A binder at this site had to cover exposed hydrophobic side chains while accommodating the charges of both signs around them. The target was a rhodanese-like domain-containing protein from Clostridia.

Target sequence: MLKKIKNILLYRNLEGKDITYDTAKKIIKKERECYLIDVRSKQEYEEGHLQGAINICLYDMEKNIEKKVKNRQAKIILYCASGVRSKKAREILENMGYKDVYSLKYGILGVN

The starting design was a 94-residue minibinder with four helices: SPAELARALQDFVAMLDEVARRVSGEAKRELERLFKRFVQFLKKISEEEDDVDNEENVREFREILRKVREAASKVGELGRRLRRALREFRRALN

The predicted pose of the binder on its target:
């Protein structure tokens, strides 16, 4: 039963674009131009967010990303509550030509 | 099929998130706690090296789903949509 769920969680990440928070922290520490973007609502962000995150709501992503991140080669790490919204945001950014976009696996709720 | 289960799981997680954001009061707090508990449970079983189908994990999984169904029963139309997503997820899991 639960083995089926585990297998889905392990294998849906074929491109390696869903990263752990530990991996995200290493990237942020080492990269000169890396953006951590909370794609939740402004209210959710104000109630608590990951250190160093800026907020661009999923529904405003296409409209607002260029104002915050002009470099299409910058490394971008997106997160939401669980990873569902941030995967959608990643698709939007990839379609706009951002080359190095990741989503936080399990979102902020998976952070210890 | 694995694809059907993956879609049903994602739809359930997305609906639980949406309902928790849109309701108010005590129902909101309970659904937020259950949403966090479920996401952390998924993370836990994805990281376990041993067989995840042990008694402790199965009990926790069933308890979370039972509580989601109970909380959903208290929140009207949004609750009906959440219960439908839960039923589809259980069906795809079997």

The target's N-terminal helix offered the nonpolar L2, I5, I8 and L9 among lysines. Y106 and L109 extended this surface, while E44 and R85 set opposite charges close together. All structures and binding outcomes here were predicted, not measured.

## Trial 1: R21L

In binder helix 1, R21 lay against target E44 and R85, close to the latter's positive charge. With R21L, predicted affinity held steady, and the starting design remained the incumbent. Leucine kept the E44 contact and gave up R85, so relief from repulsion may have offset the lost packing.

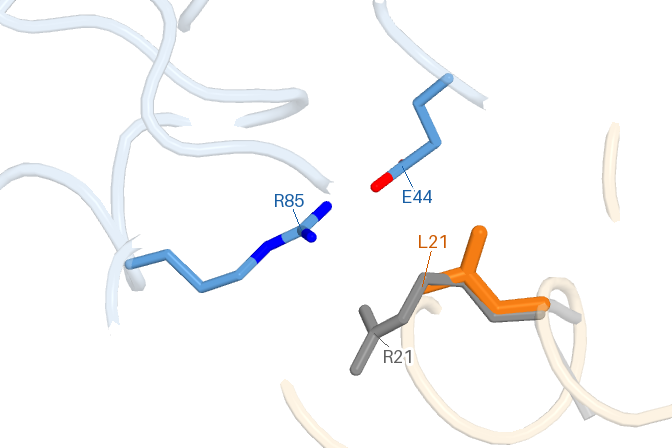
R21L beside target E44 and R85, with the old side chain gray, the new one orange and target residues blue. Each close-up shows one of several predicted models, with close polar atoms joined by dashes; some don't hold up in repeat predictions, and the text doesn't count them.

## Trial 2: L42G+F61L

L42 in binder helix 2 touched target L9, and F61 in helix 3 covered target M1, L2 and I5. L42G+F61L ranked level with the incumbent and was not kept. Glycine only grazed the target and L61 reached just L2, though a new contact from binder N57 to L2 perhaps compensated in part.

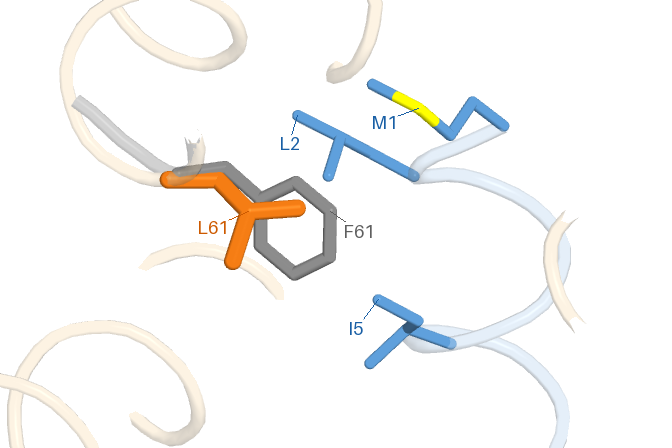
F61L with target M1, L2 and I5.

## Trial 3: Q10F+E32R

Binder Q10 in helix 1 rested on target V84, while E32 in helix 2 had no lasting partner. Predicted affinity rose with Q10F+E32R, which became the incumbent. The phenylalanine settled against I8, L9 and R12 on the target's N-terminal helix, and R32 formed a salt bridge with target E47. Burial of nonpolar surface, the new charge pair or both could explain the gain.

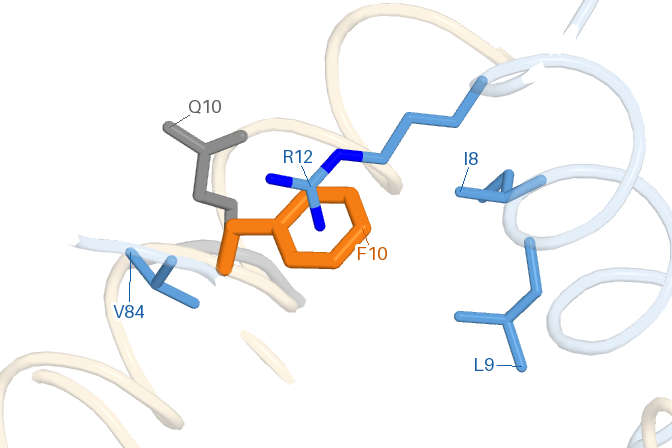
Q10F with target I8, L9, R12 and V84.

## Trial 4: S46E

S46 in binder helix 2 touched target L9 and hydrogen-bonded to Y106. S46E ranked higher and was carried forward. Glutamate preserved both interactions, added packing against target L10 and Y106, and made a salt bridge with K105; binder I45 also picked up L9. The longer side chain probably suited the spot because its methylenes could lie along nonpolar residues while its carboxylate reached the lysine.

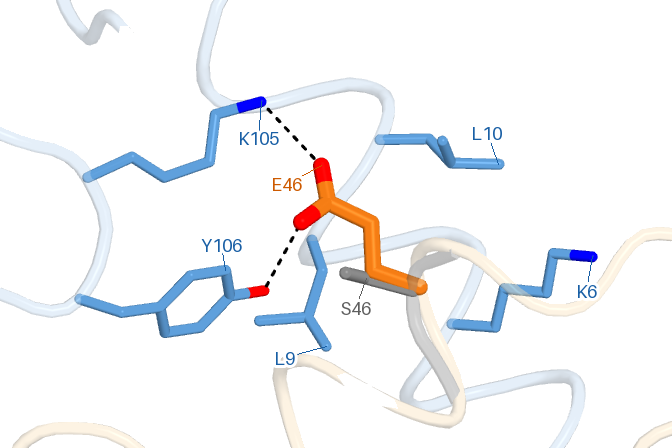
S46E among target K6, L9, L10, K105 and Y106.

## Trial 5: P2M

At the start of binder helix 1, P2 only brushed target I8. P2M left predicted affinity essentially unchanged, and the incumbent stayed. Methionine lay against target K4 and I8, but ordering a flexible side chain may have cost about as much as those contacts returned.

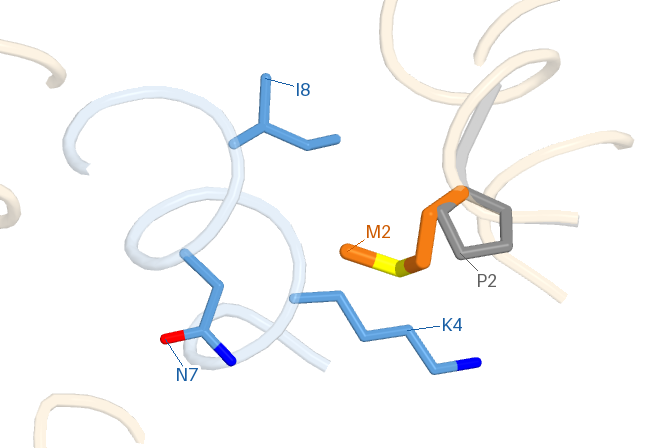
P2M near target K4, N7 and I8.

## Trial 6: A14V+Q40Y

Binder A14 scarcely reached target V84, and Q40 hydrogen-bonded to the backbone of target L109. With A14V+Q40Y, predicted affinity fell, and the pair was dropped. V14 and F10 now met V84, and binder L42 gained a backbone hydrogen bond to target Y106. However, Y40 leaned on L109 without the hydrogen bond, and binder R21 lost its packing against target R85. The missing bond was a plausible cause, although neither change was tested alone.

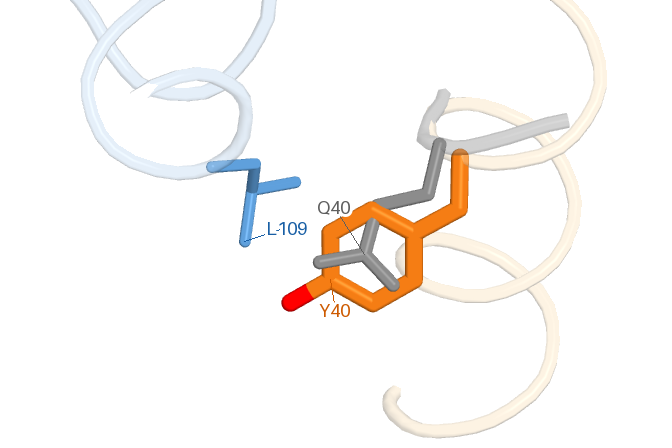
Q40Y beside target L109.

## Trial 7: P2M+A6G+F41L

Binder P2 grazed target I8, A6 sat against it, and F41 in helix 2 touched target L2. P2M+A6G+F41L increased predicted affinity and became the incumbent.

M2 contacted target N7 and I8, while G6 hardly touched I8 and L41 had no stable contact. Binder L42 gained target Y106, and I45 shifted from target I5 and L9 to L2 and K6. Since P2M alone had been neutral, the smaller residues may have let the helices settle differently, with or without help from methionine.

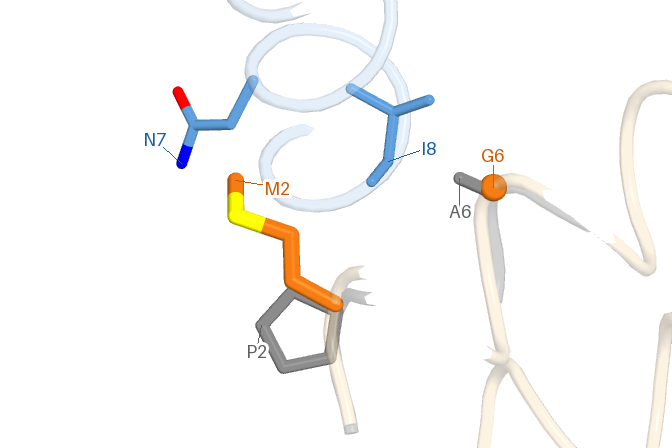
P2M+A6G with target N7 and I8.

## Trial 8: R21V

R21V replaced the binder arginine that still lay across target E44 and R85. The design ranked lower and was set aside. Valine barely reached E44, and added contacts at binder M2 and I45 did not make up the difference. Leucine, tolerated in the starting design, had also lost R85 but kept E44, suggesting that reach to E44 mattered more than charge.

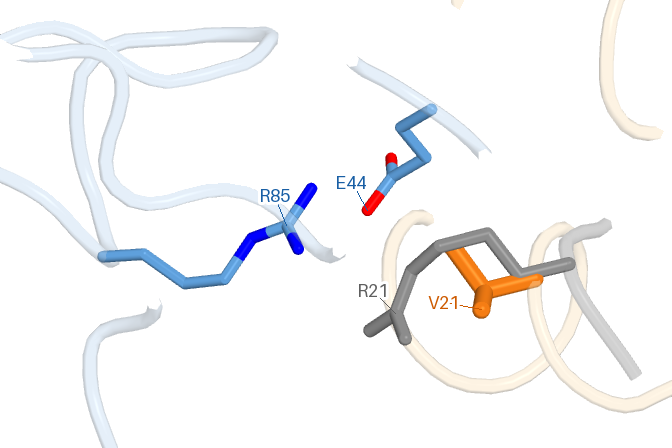
R21V with target E44 and R85.

## Trial 9: R21V+K36R+E46A

Binder R21 touched target E44 and R85, K36 touched L109, and E46 engaged L9, L10, K105 and Y106. Predicted affinity fell sharply with R21V+K36R+E46A, so the incumbent stood. V21 again fell short and R36 kept L109, but A46 retained only L9, and binder V39 and L42 both lost target Y106. The drop exceeded that of R21V alone, most plausibly through the loss of glutamate's salt bridge, hydrogen bond and surrounding packing.

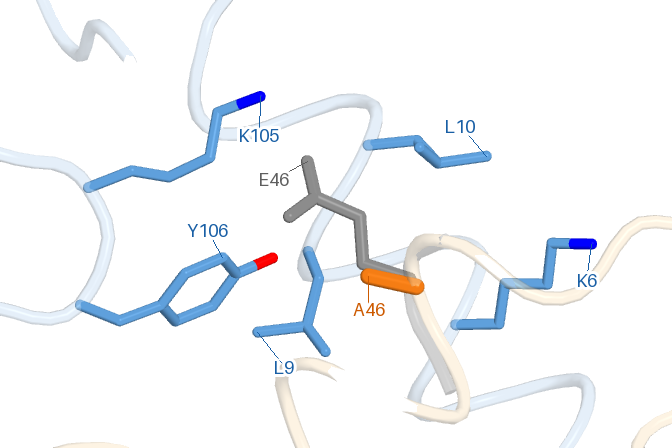
E46A among target K6, L9, L10, K105 and Y106.

## Trial 10: V13H

V13 in binder helix 1 sat against target V84. V13H ranked about the same as the incumbent and was not adopted. Histidine kept V84 and hydrogen-bonded to target S82, while binder F10 lost target L9. That loss, or the cost of stripping water from a polar ring, may have cancelled the new bond.

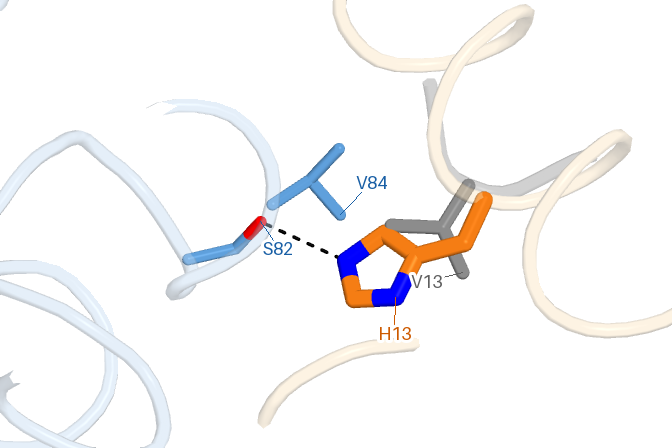
V13H beside target S82 and V84.

## Trial 11: A14S+F35L+V68I

Binder A14 skimmed target V84, F35 in helix 2 covered A81, S82 and L109, and V68 in helix 3 had no steady partner. A14S+F35L+V68I made little difference to predicted affinity, leaving the incumbent in place. S14 and I68 behaved like their predecessors, while L35 touched only L109. The ring's contacts with A81 and S82 therefore seemed dispensable.

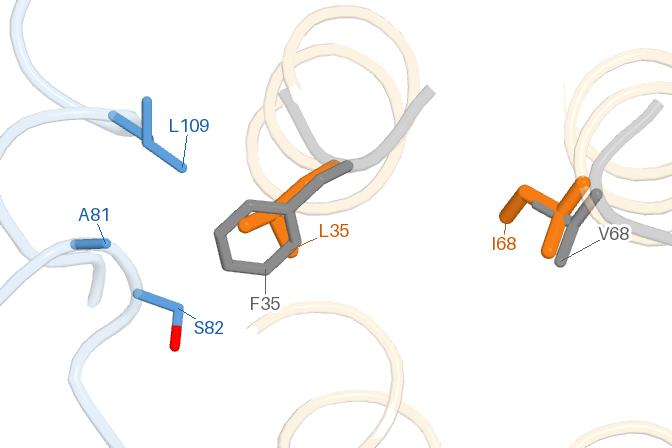
F35L+V68I with target A81, S82 and L109.

## Trial 12: R21V+K36R

R21V+K36R changed the binder arginine on target E44 and R85 and the lysine on L109. Predicted affinity decreased, and neither change was kept. V21 made only glancing contact and R36 stayed on L109, so the valine probably accounted for the decline. Trial 9 differed only by E46A, which tied its much larger fall to removal of the glutamate.

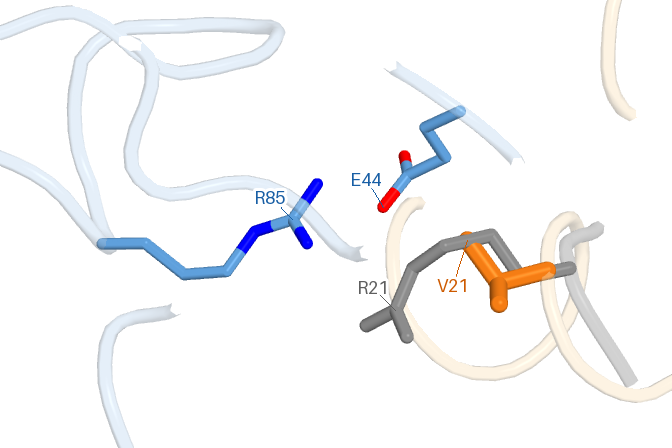
R21V near target E44 and R85.

## Trial 13: D17E+K36L+E49D

Binder D17 in helix 1 formed a salt bridge with target R85 near E44, K36 touched L109, and loop residue E49 brushed K6. D17E+K36L+E49D ranked far lower and was discarded. The new residues kept their predecessors' contacts, which left the fall unexplained locally. Elsewhere, binder R32 lost its salt bridge to target E47, R21 its packing against R85, and V39 its contact with S82. These losses may have contributed, but no single change could be blamed.

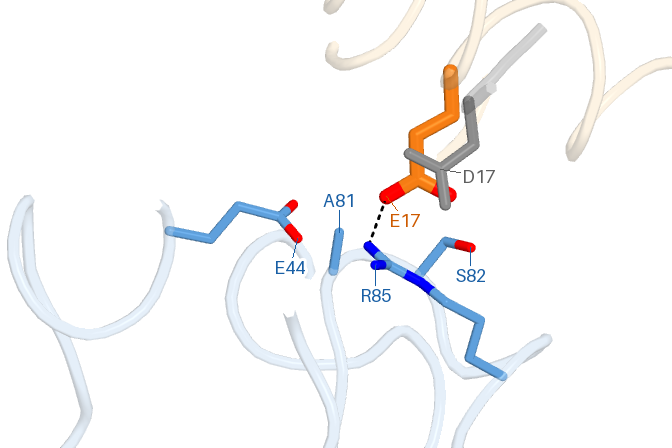
D17E with target E44, A81, S82 and R85.

## Trial 14: R21V+R62Y

Binder R21 rested on target E44 and R85, while R62 in helix 3 hardly reached M1. R21V+R62Y ranked below the incumbent, which was retained. Tyrosine gained packing against M1, apparently too little to offset valine's weak contact with E44.

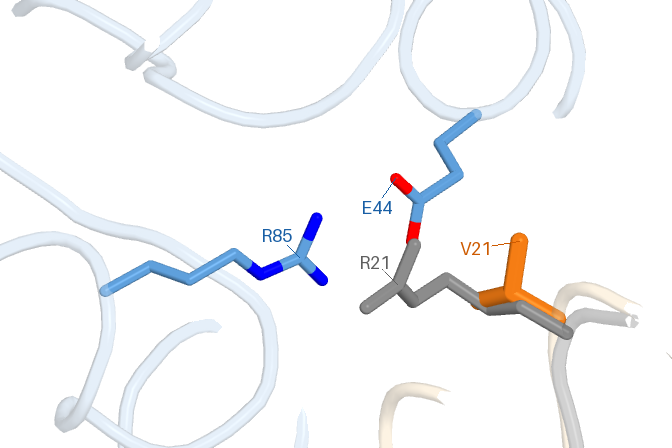
R21V alongside target E44 and R85.

## Trial 15: V39I+E48Q+D50N

V39 in binder helix 2 touched target S82, Y106 and L109. In the following loop, E48 made a backbone hydrogen bond to target K6, which D50 grazed. Predicted affinity stayed level with V39I+E48Q+D50N, and the changes were not kept. I39 and Q48 preserved their contacts, as might be expected of a similar side chain and a backbone bond, while N50 gave up only a marginal one.

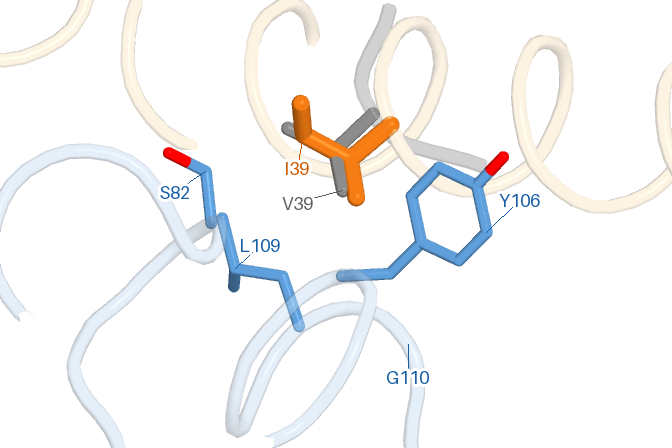
V39I among target S82, Y106, L109 and G110.

## Trial 16: R83A

R83 in binder helix 4 had no lasting contact with the target. R83A ranked alongside the incumbent without replacing it. Alanine made no contact either, consistent with a position outside the interface.

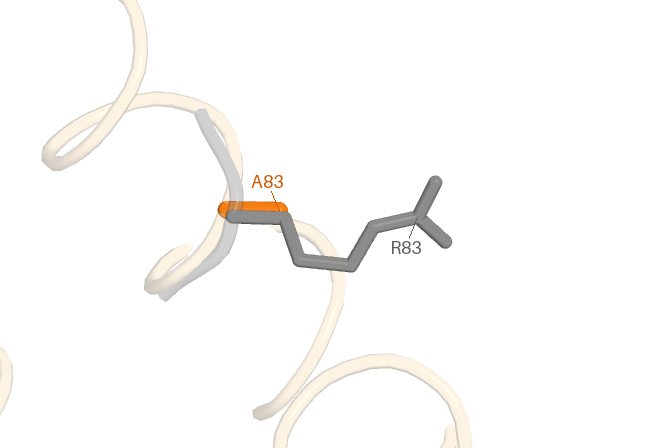
R83A, with no target residue close enough to be drawn.

## The final design

The best design came from trial 7 and carried P2M+A6G+Q10F+E32R+F41L+S46E. It ranked far higher than the start, with a confidently predicted interface.

Final sequence: SMAELGRALFDFVAMLDEVARRVSGEAKRELRRLFKRFVQLLKKIEEEEDDVDNEENVREFREILRKVREAASKVGELGRRLRRALREFRRALN

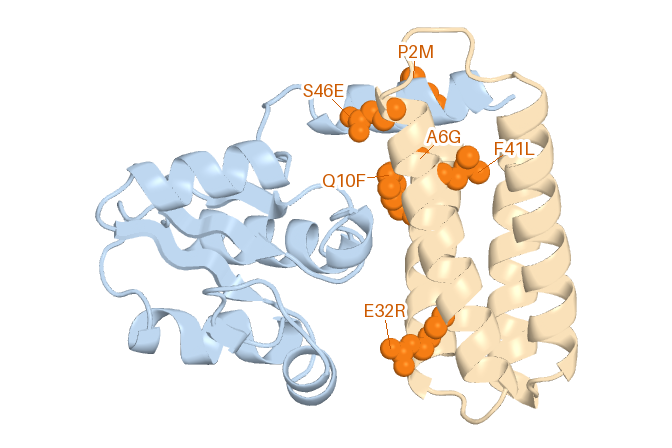
The final complex, with the target pale blue, the binder pale orange and side chains that differ from the start as orange spheres.

## What the predictions favored

The clearest preference was for glutamate at binder position 46, spanning target L9 and L10 and bonding to K105 and Y106. Position 21 favored a side chain long enough to lie on target E44, such as arginine or leucine. An aromatic residue at 10 and a positive one at 32, opposite target E47, helped as a pair, as did methionine at 2 together with smaller residues at 6 and 41.

The modelled interface also rested on nonpolar binder L5, I45, F89 and L93 along the target's N-terminal helix and V39 over Y106 and L109. Binder D17 paired with target R85, and Q40 and D53 hydrogen-bonded to target backbone, though none of these positions was tested alone.

The predictions disfavored valine at 21, alanine at 46, and the combinations A14V+Q40Y and D17E+K36L+E49D. They tolerated leucine in place of phenylalanine at 35 and 61, and favored matching side-chain reach and charge to specific target partners over simply adding contacts.